The binder covers a surface of the regulatory protein GemA from Salinisphaera that combines a helix near the start of the chain with loops and short helical stretches much further along. Charged and nonpolar side chains lie side by side across it.

Target sequence: MSTRNATLAKIHIAKKDLALDDAVYREILWTVARVRSAKDLDAHGRDAVLSHFRSRGWKPKVAKRAGKVPHNRDREPMLRKIEALLTDQGLPWSYADAIAQQMFSVERLAWLRDEQQLRAVIAALDKRRRRIPDRGPEPPAA

Starting design, a 66-residue minibinder: NMEFSEDDIELIAFIIDVLAEQGIEAALETLKKTNAYDLFKSFVESGDFSEEELAEYESLLEAYLN

Modelled complex:
Amino acid sequence: MSTRNATLAKIHIAKKDLALDDAVYREILWTVARVRSAKDLDAHGRDAVLSHFRSRGWKPKVAKRAGKVPHNRDREPMLRKIEALLTDQGLPWSYADAIAQQMFSVERLAWLRDEQQLRAVIAALDKRRRRIPDRGPEPPAA
Amino acid sequence: NMEFSEDDIELIAFIIDVLAEQGIEAALETLKKTNAYDLFKSFVESGDFSEEELAEYESLLEAYLN
């Protein structure tokens, strides 16, 4: 699990967003978590440092889903389509991760950033949905 | 300011893990297969890193371009 490095990434971003000099930053680490370096923070300490940054007015640029995020407009509809296809077939999101790994050697579906890769996953799930247990691949005619 | 999704942050963290545990060639392969050069470059520009961290991350970005 990369939770440690994910939280550290946020701390590095927040330090820059808040324009903290090193002396102030080190004092925050010491005051909040009794460490002199971010690498020495445990999980509780990392969360406490982020909470402190939020209390100082840091507005996180990292949003869950980022569902209204305009930068990835083409990805958002495709991800929703994949979710719908999985739900329609009773499949978990981990099934889509497995497709991404099988087709592209990418560990998670959400890490596919190429639109053609996402379209390929949609096509694979759509083709699977159309298969009846005693049928072969989808016919080419529509 | 560029906004990072939770999935973007998890991918960045994964790339850092691969770089630390498996070295620059494996991290480069990860950047290529996930098409994450621009993402990782944006992260490096958006964070405040030690000289050692910055040198390591910039070496990875330069390797991608070569």

All structures and binding effects here, however plausible, are computed rather than measured. Each candidate is made from the running best and compared with it, and replacements always refer to the binder.

What does I9L/I16T do in the first helix?

Prediction: This candidate binds worse and is set aside. I9 rests against target A6, whereas leucine leans on K10 instead. I16 only grazes target N5, and threonine finds no steady partner. Binder E53 also loses its hydrogen bond to target H12. Either replacement could be responsible.

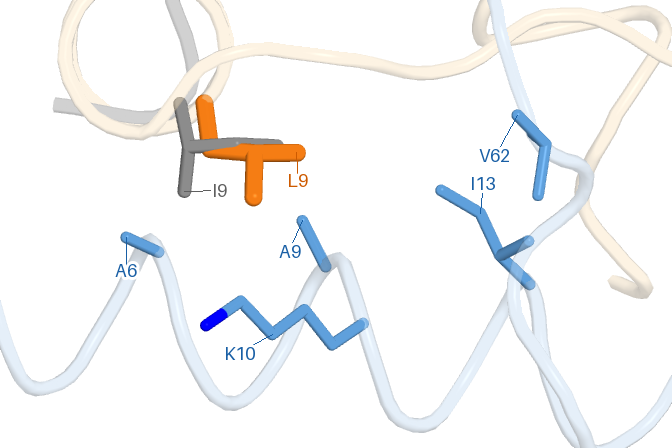
I9L is shown near target A6, A9, K10, I13 and V62, with the old side chain gray, the new one orange and target residues blue. Each close-up shows one of several predicted models, with close polar atoms joined by dashes; the description keeps to bonds found in a majority of the models.

How does E45R, in the third helix, fare?

Prediction: The modelled interface deteriorates, so E45 stays. Both residues hydrogen-bond to target K16 through their backbone, while binder E3 loses touch with target K61. The contacts explain little, though a positive charge may be less welcome than a negative one near that lysine.

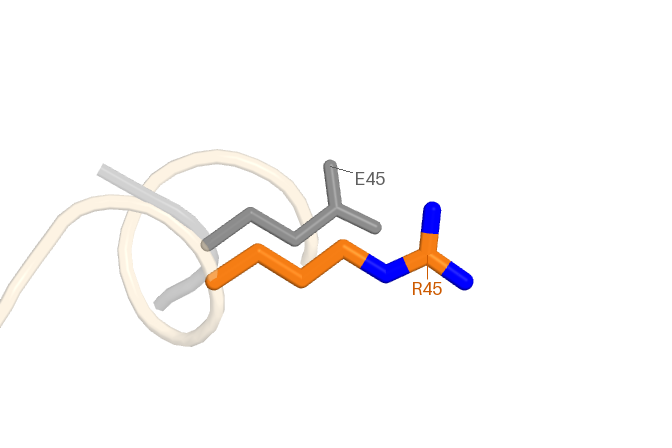
E45R is shown with no target residue close enough to be drawn.

What follows from L11F in the first helix?

Prediction: Binding improves, and this candidate becomes the running best. Leucine and phenylalanine both lie against target W111, but an aromatic ring probably suits the flat tryptophan better. Binder T34 gains a backbone-to-backbone hydrogen bond with target R113, and binder N35 meets D114, although contacts with target E107 and S105 are lost.

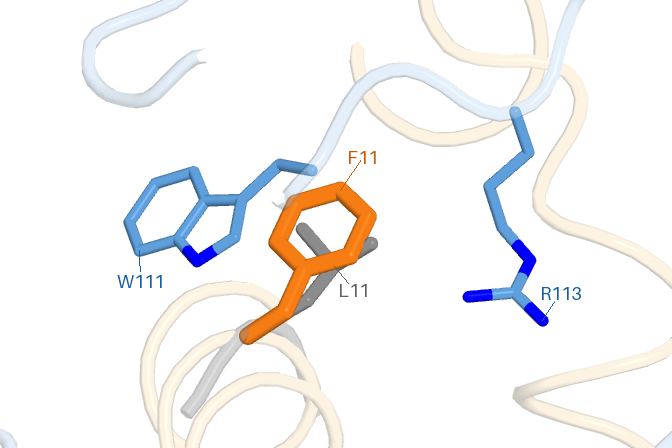
L11F is shown beside target W111 and R113.

What about E45K/E53D, in the third and fourth helices?

Prediction: Binding is greatly reduced, and the pair is dropped. E45 and E53 hydrogen-bond to target K16 and H12 respectively, but the candidate cannot be placed reliably on the target. Lysine reverses a charge and aspartate shortens the reach toward H12, so either might do the damage.

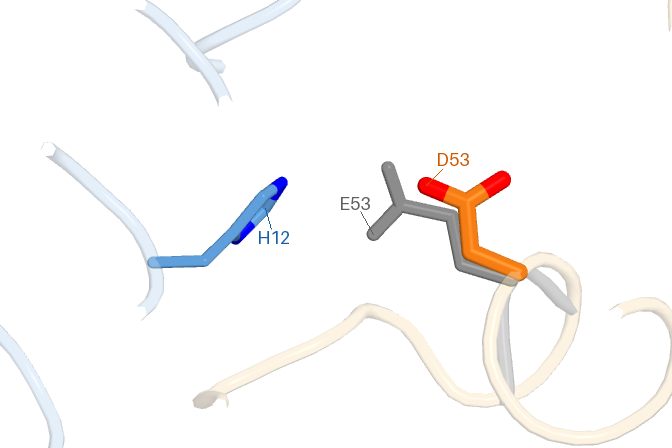
E53D is shown near target H12, with the variant laid onto the earlier design's pose.

What is the effect of T34N, in the second helix?

Prediction: It sharply diminishes binding, so T34 remains. Threonine nestles against target V106 while its backbone pairs with that of R113. With asparagine, no dependable binding arrangement emerges. Threonine's branched shape and methyl group plausibly suit the valine better than a polar amide does.

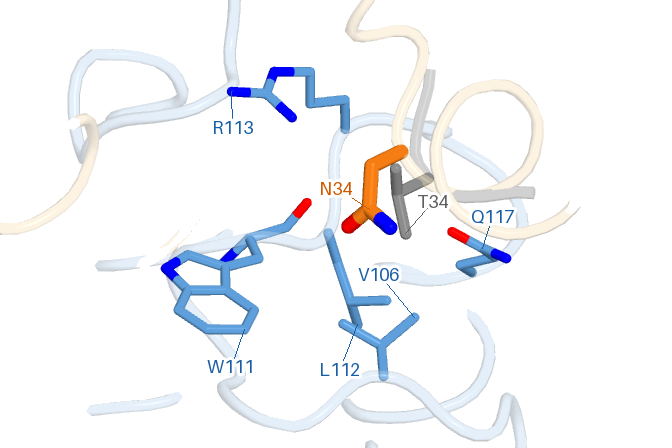
T34N is shown among target V106, W111, L112, R113 and Q117.

How does D48S/F49L affect the design, in the loop after the third helix?

Prediction: The candidate binds much worse and is discarded. D48 forms a salt bridge with target K15 and hydrogen-bonds through its backbone to H12, against which binder F49 also rests. The candidate's position on the target is uncertain. Losing the charge, the aromatic ring or both could explain the result.

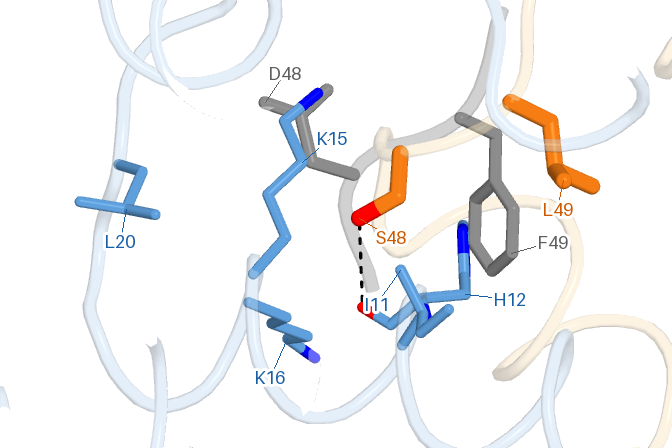
D48S and F49L are shown with target I11, H12, K15, K16 and L20.

What comes of K33Q/F43M, in the second and third helices?

Prediction: The modelled interface deteriorates badly, and neither replacement is kept. K33 hydrogen-bonds to the backbone of target S105 and lies along V106, while F43 covers target A9 and I13. No trustworthy complex is obtained. Glutamine removes a charge and methionine trades a rigid ring for a flexible chain, but their effects cannot be separated.

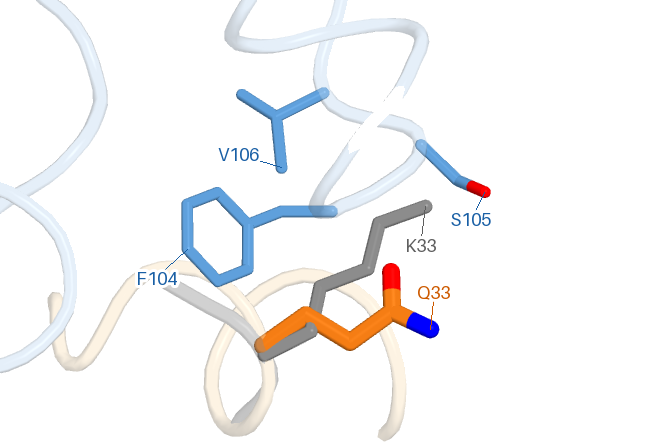
K33Q is shown near target F104, S105 and V106, with the variant laid onto the earlier design's pose.

What does N35R do in the loop after the second helix?

Prediction: It impairs binding, so N35 stays. Asparagine touches target R113 and D114. Arginine makes a salt bridge with D114 but gives up the R113 contact. The new charge pair may not repay the cost of a long, positive side chain beside R113.

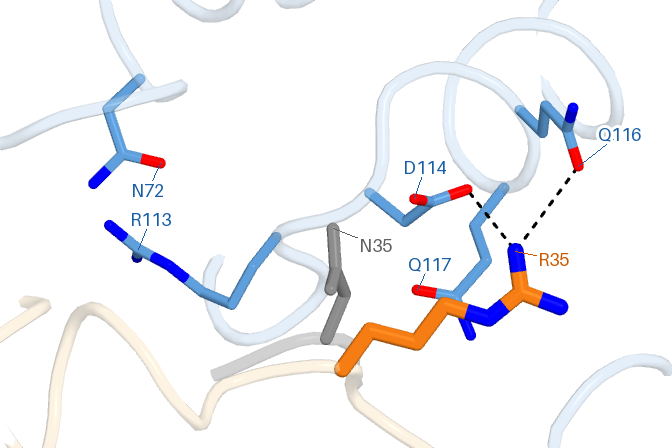
N35R is shown with target N72, R113, D114, Q116 and Q117.

How does A13G/D17S, in the first helix, compare?

Prediction: It boosts binding, and both replacements join L11F in the running best. A13 sits against target N5 and A6, whereas glycine only brushes these and S2. Serine keeps the hydrogen bond that D17 makes to target N5. Smaller residues may let the helices settle together more comfortably, but neither replacement can be credited alone.

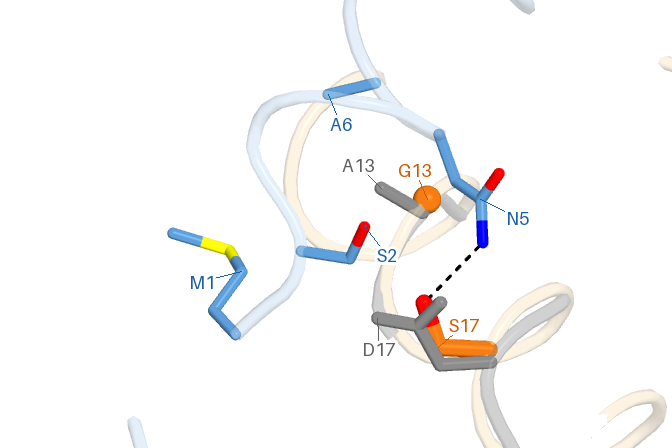
D17S and A13G are shown beside target M1, S2, N5 and A6.

What happens with S46D, in the third helix?

Prediction: Binding is strongly reduced, and S46 is retained. Serine lightly touches target H12, I13 and K16, and aspartate skims only I13 and K16, forming no salt bridge. Binder D38 also loses a hydrogen bond that it makes to target H71 in the running best. A charge beside the nonpolar I13 may be costly.

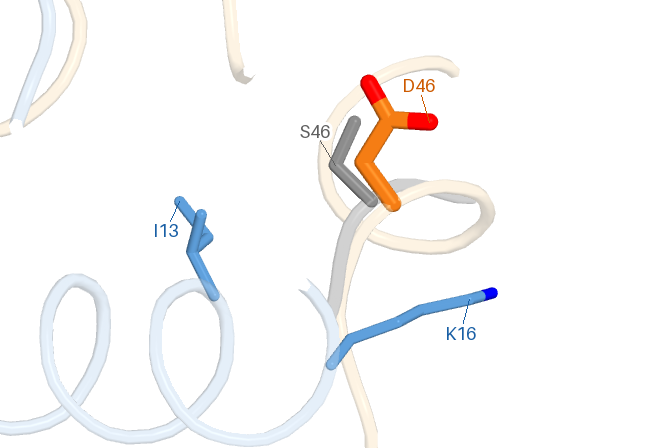
S46D is shown near target I13 and K16.

What does N35D bring to the loop after the second helix?

Prediction: This candidate binds worse and is not carried forward. Aspartate touches target D114 as asparagine does, but brings like charges together, and binder D38 loses its hold on target H71. Repulsion is a likely contributor. Since arginine also fares worse, a neutral side chain seems to suit this spot between target R113 and D114.

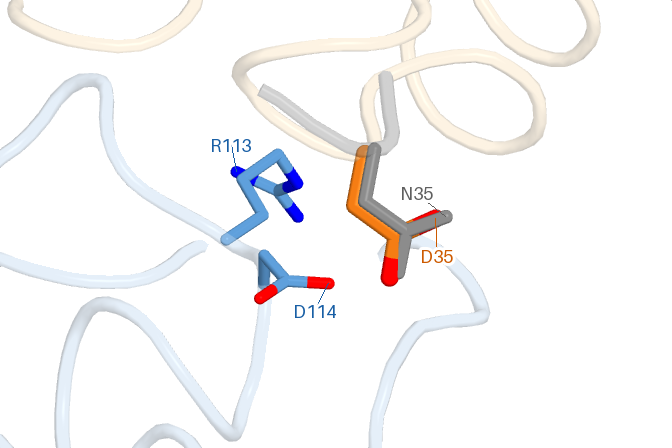
N35D is shown beside target R113 and D114.

What results from N1Y/T34E, at the start of the chain and in the second helix?

Prediction: The modelled interface deteriorates severely, so the running best stands. Position 1 has only glancing contacts with either residue. E34 loses threonine's close fit against target V106 and its backbone bond with R113, and binder K33 comes away from target S105 and V106. Together with T34N, this points toward position 34, though N1Y may contribute.

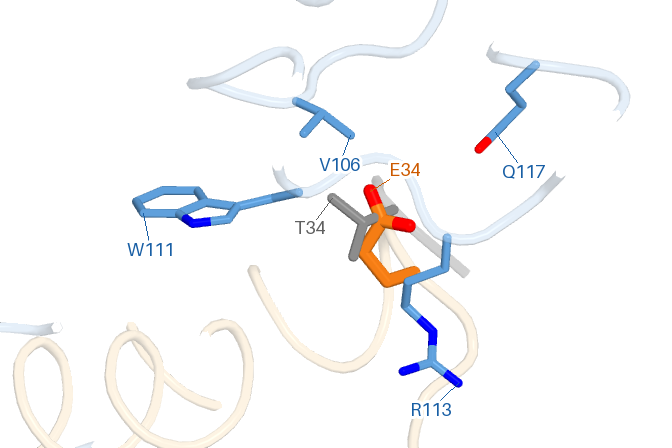
T34E is shown with target V106, W111, R113 and Q117.

How does F11M/D38E, in the first and third helices, turn out?

Prediction: It greatly impairs binding and is left behind. Methionine still meets target W111 and also reaches R113, but the longer E38 loses aspartate's hydrogen bond to target H71 and has no steady contact. The binder shifts, bringing its D7 and E10 to W111 while its T34 loses the backbone bond with R113. Either replacement could drive the shift.

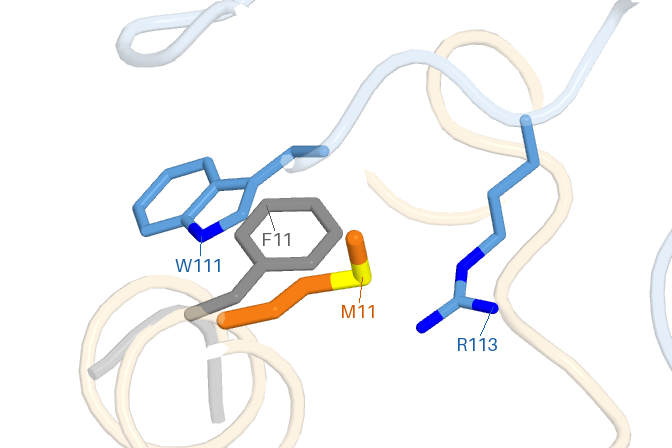
F11M is shown next to target W111 and R113.

What is the outcome of G47M/D48T, in the loop after the third helix?

Prediction: Binding is much reduced, and the loop stays as it was. Methionine presses against target I13 and K16, which glycine hardly reaches. Threonine, however, loses D48's salt bridge to target K15 and its backbone bonds with H12. Binder I16 and S17 also leave target N5. New contacts with target V62 and A63 apparently cannot compensate.

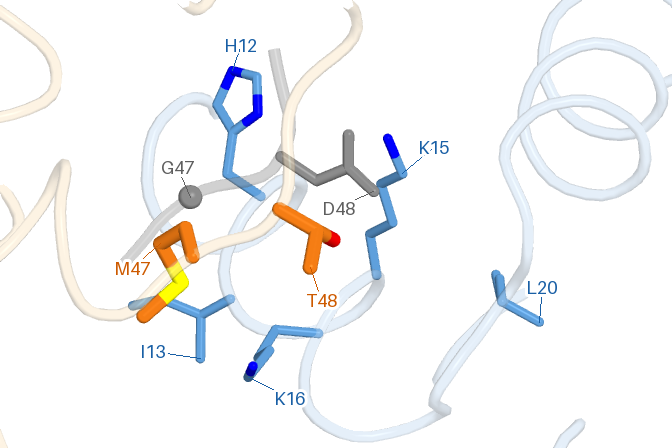
D48T and G47M are shown with target H12, I13, K15, K16 and L20.

What does I9K/K33R do in the first and second helices?

Prediction: The candidate binds far worse and is set aside. K9 keeps isoleucine's contacts with target A6 and K10, adding A9 and a hydrogen bond to the backbone of K61. R33 keeps lysine's bonds and adds one to the backbone of target F104. Binder I16 leaves target N5, but the contacts hardly explain so large a decline. Burying a positive charge near target K10 is one possible cost.

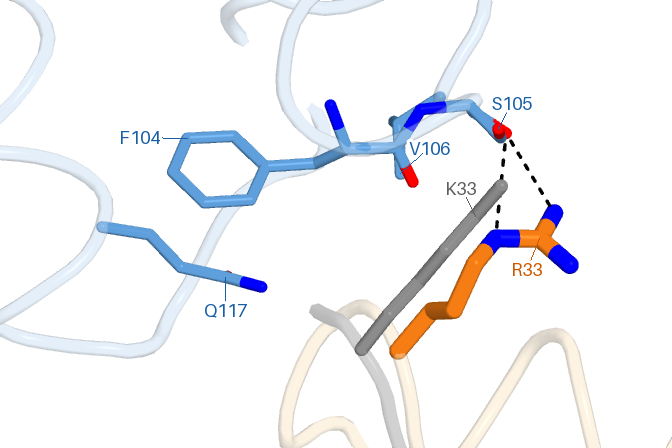
K33R is shown with target F104, S105, V106 and Q117.

What about G13R, in the first helix?

Prediction: It diminishes binding drastically, so G13 remains. Glycine sits just within reach of target S2, N5 and A6, and the arginine candidate has no reliable placement. A space that accepts alanine or glycine probably has no room for so large a side chain.

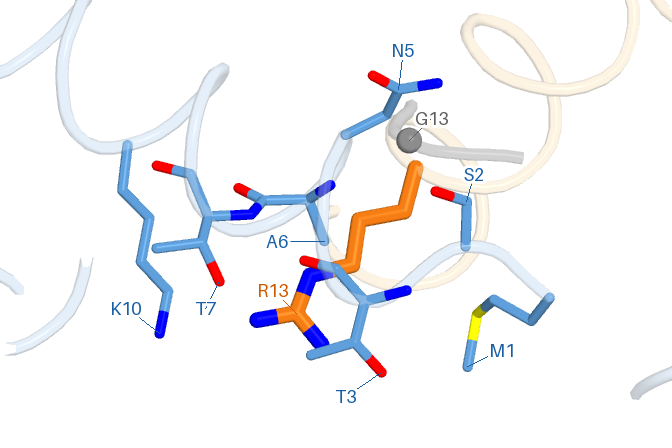
G13R is shown near target M1, S2, T3, N5, A6, T7 and K10, with the variant laid onto the earlier design's pose.

The best design overall carries L11F/A13G/D17S. It is predicted to bind far better than the starting design, and its interface is modelled with confidence.

Final sequence: NMEFSEDDIEFIGFIISVLAEQGIEAALETLKKTNAYDLFKSFVESGDFSEEELAEYESLLEAYLN

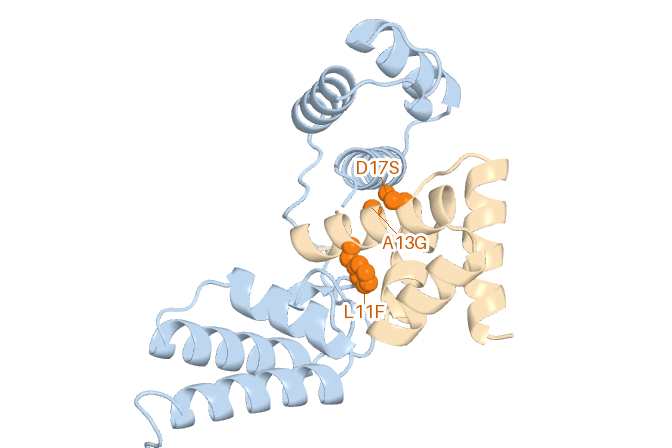
The whole final complex is shown with the target pale blue, the binder pale orange and the side chains that differ from the start as orange spheres.

Against the target's early helix, the predictions favor a very small residue at binder position 13, paired with serine at 17 to hydrogen-bond to target N5. Binder I9 and F43 supply nonpolar cover for target A6, A9 and I13, and binder D48, F49 and E53 hold target H12 and K15. Apart from position 13, these positions were changed only in pairs, so their individual needs are less certain.

On the other part of the surface, the predictions favor an aromatic ring at binder position 11 against target W111, threonine at 34 against V106, and neutral asparagine at 35 beside D114. The best design also keeps binder K33 bonded to the backbone of target S105, and binder D38 to target H71. The changes to avoid are bulk at binder position 13, asparagine and probably glutamate at 34, either charge at 35, a positive charge at 45 and a negative one at 46. An added salt bridge or hydrogen bond does not by itself ensure better predicted binding.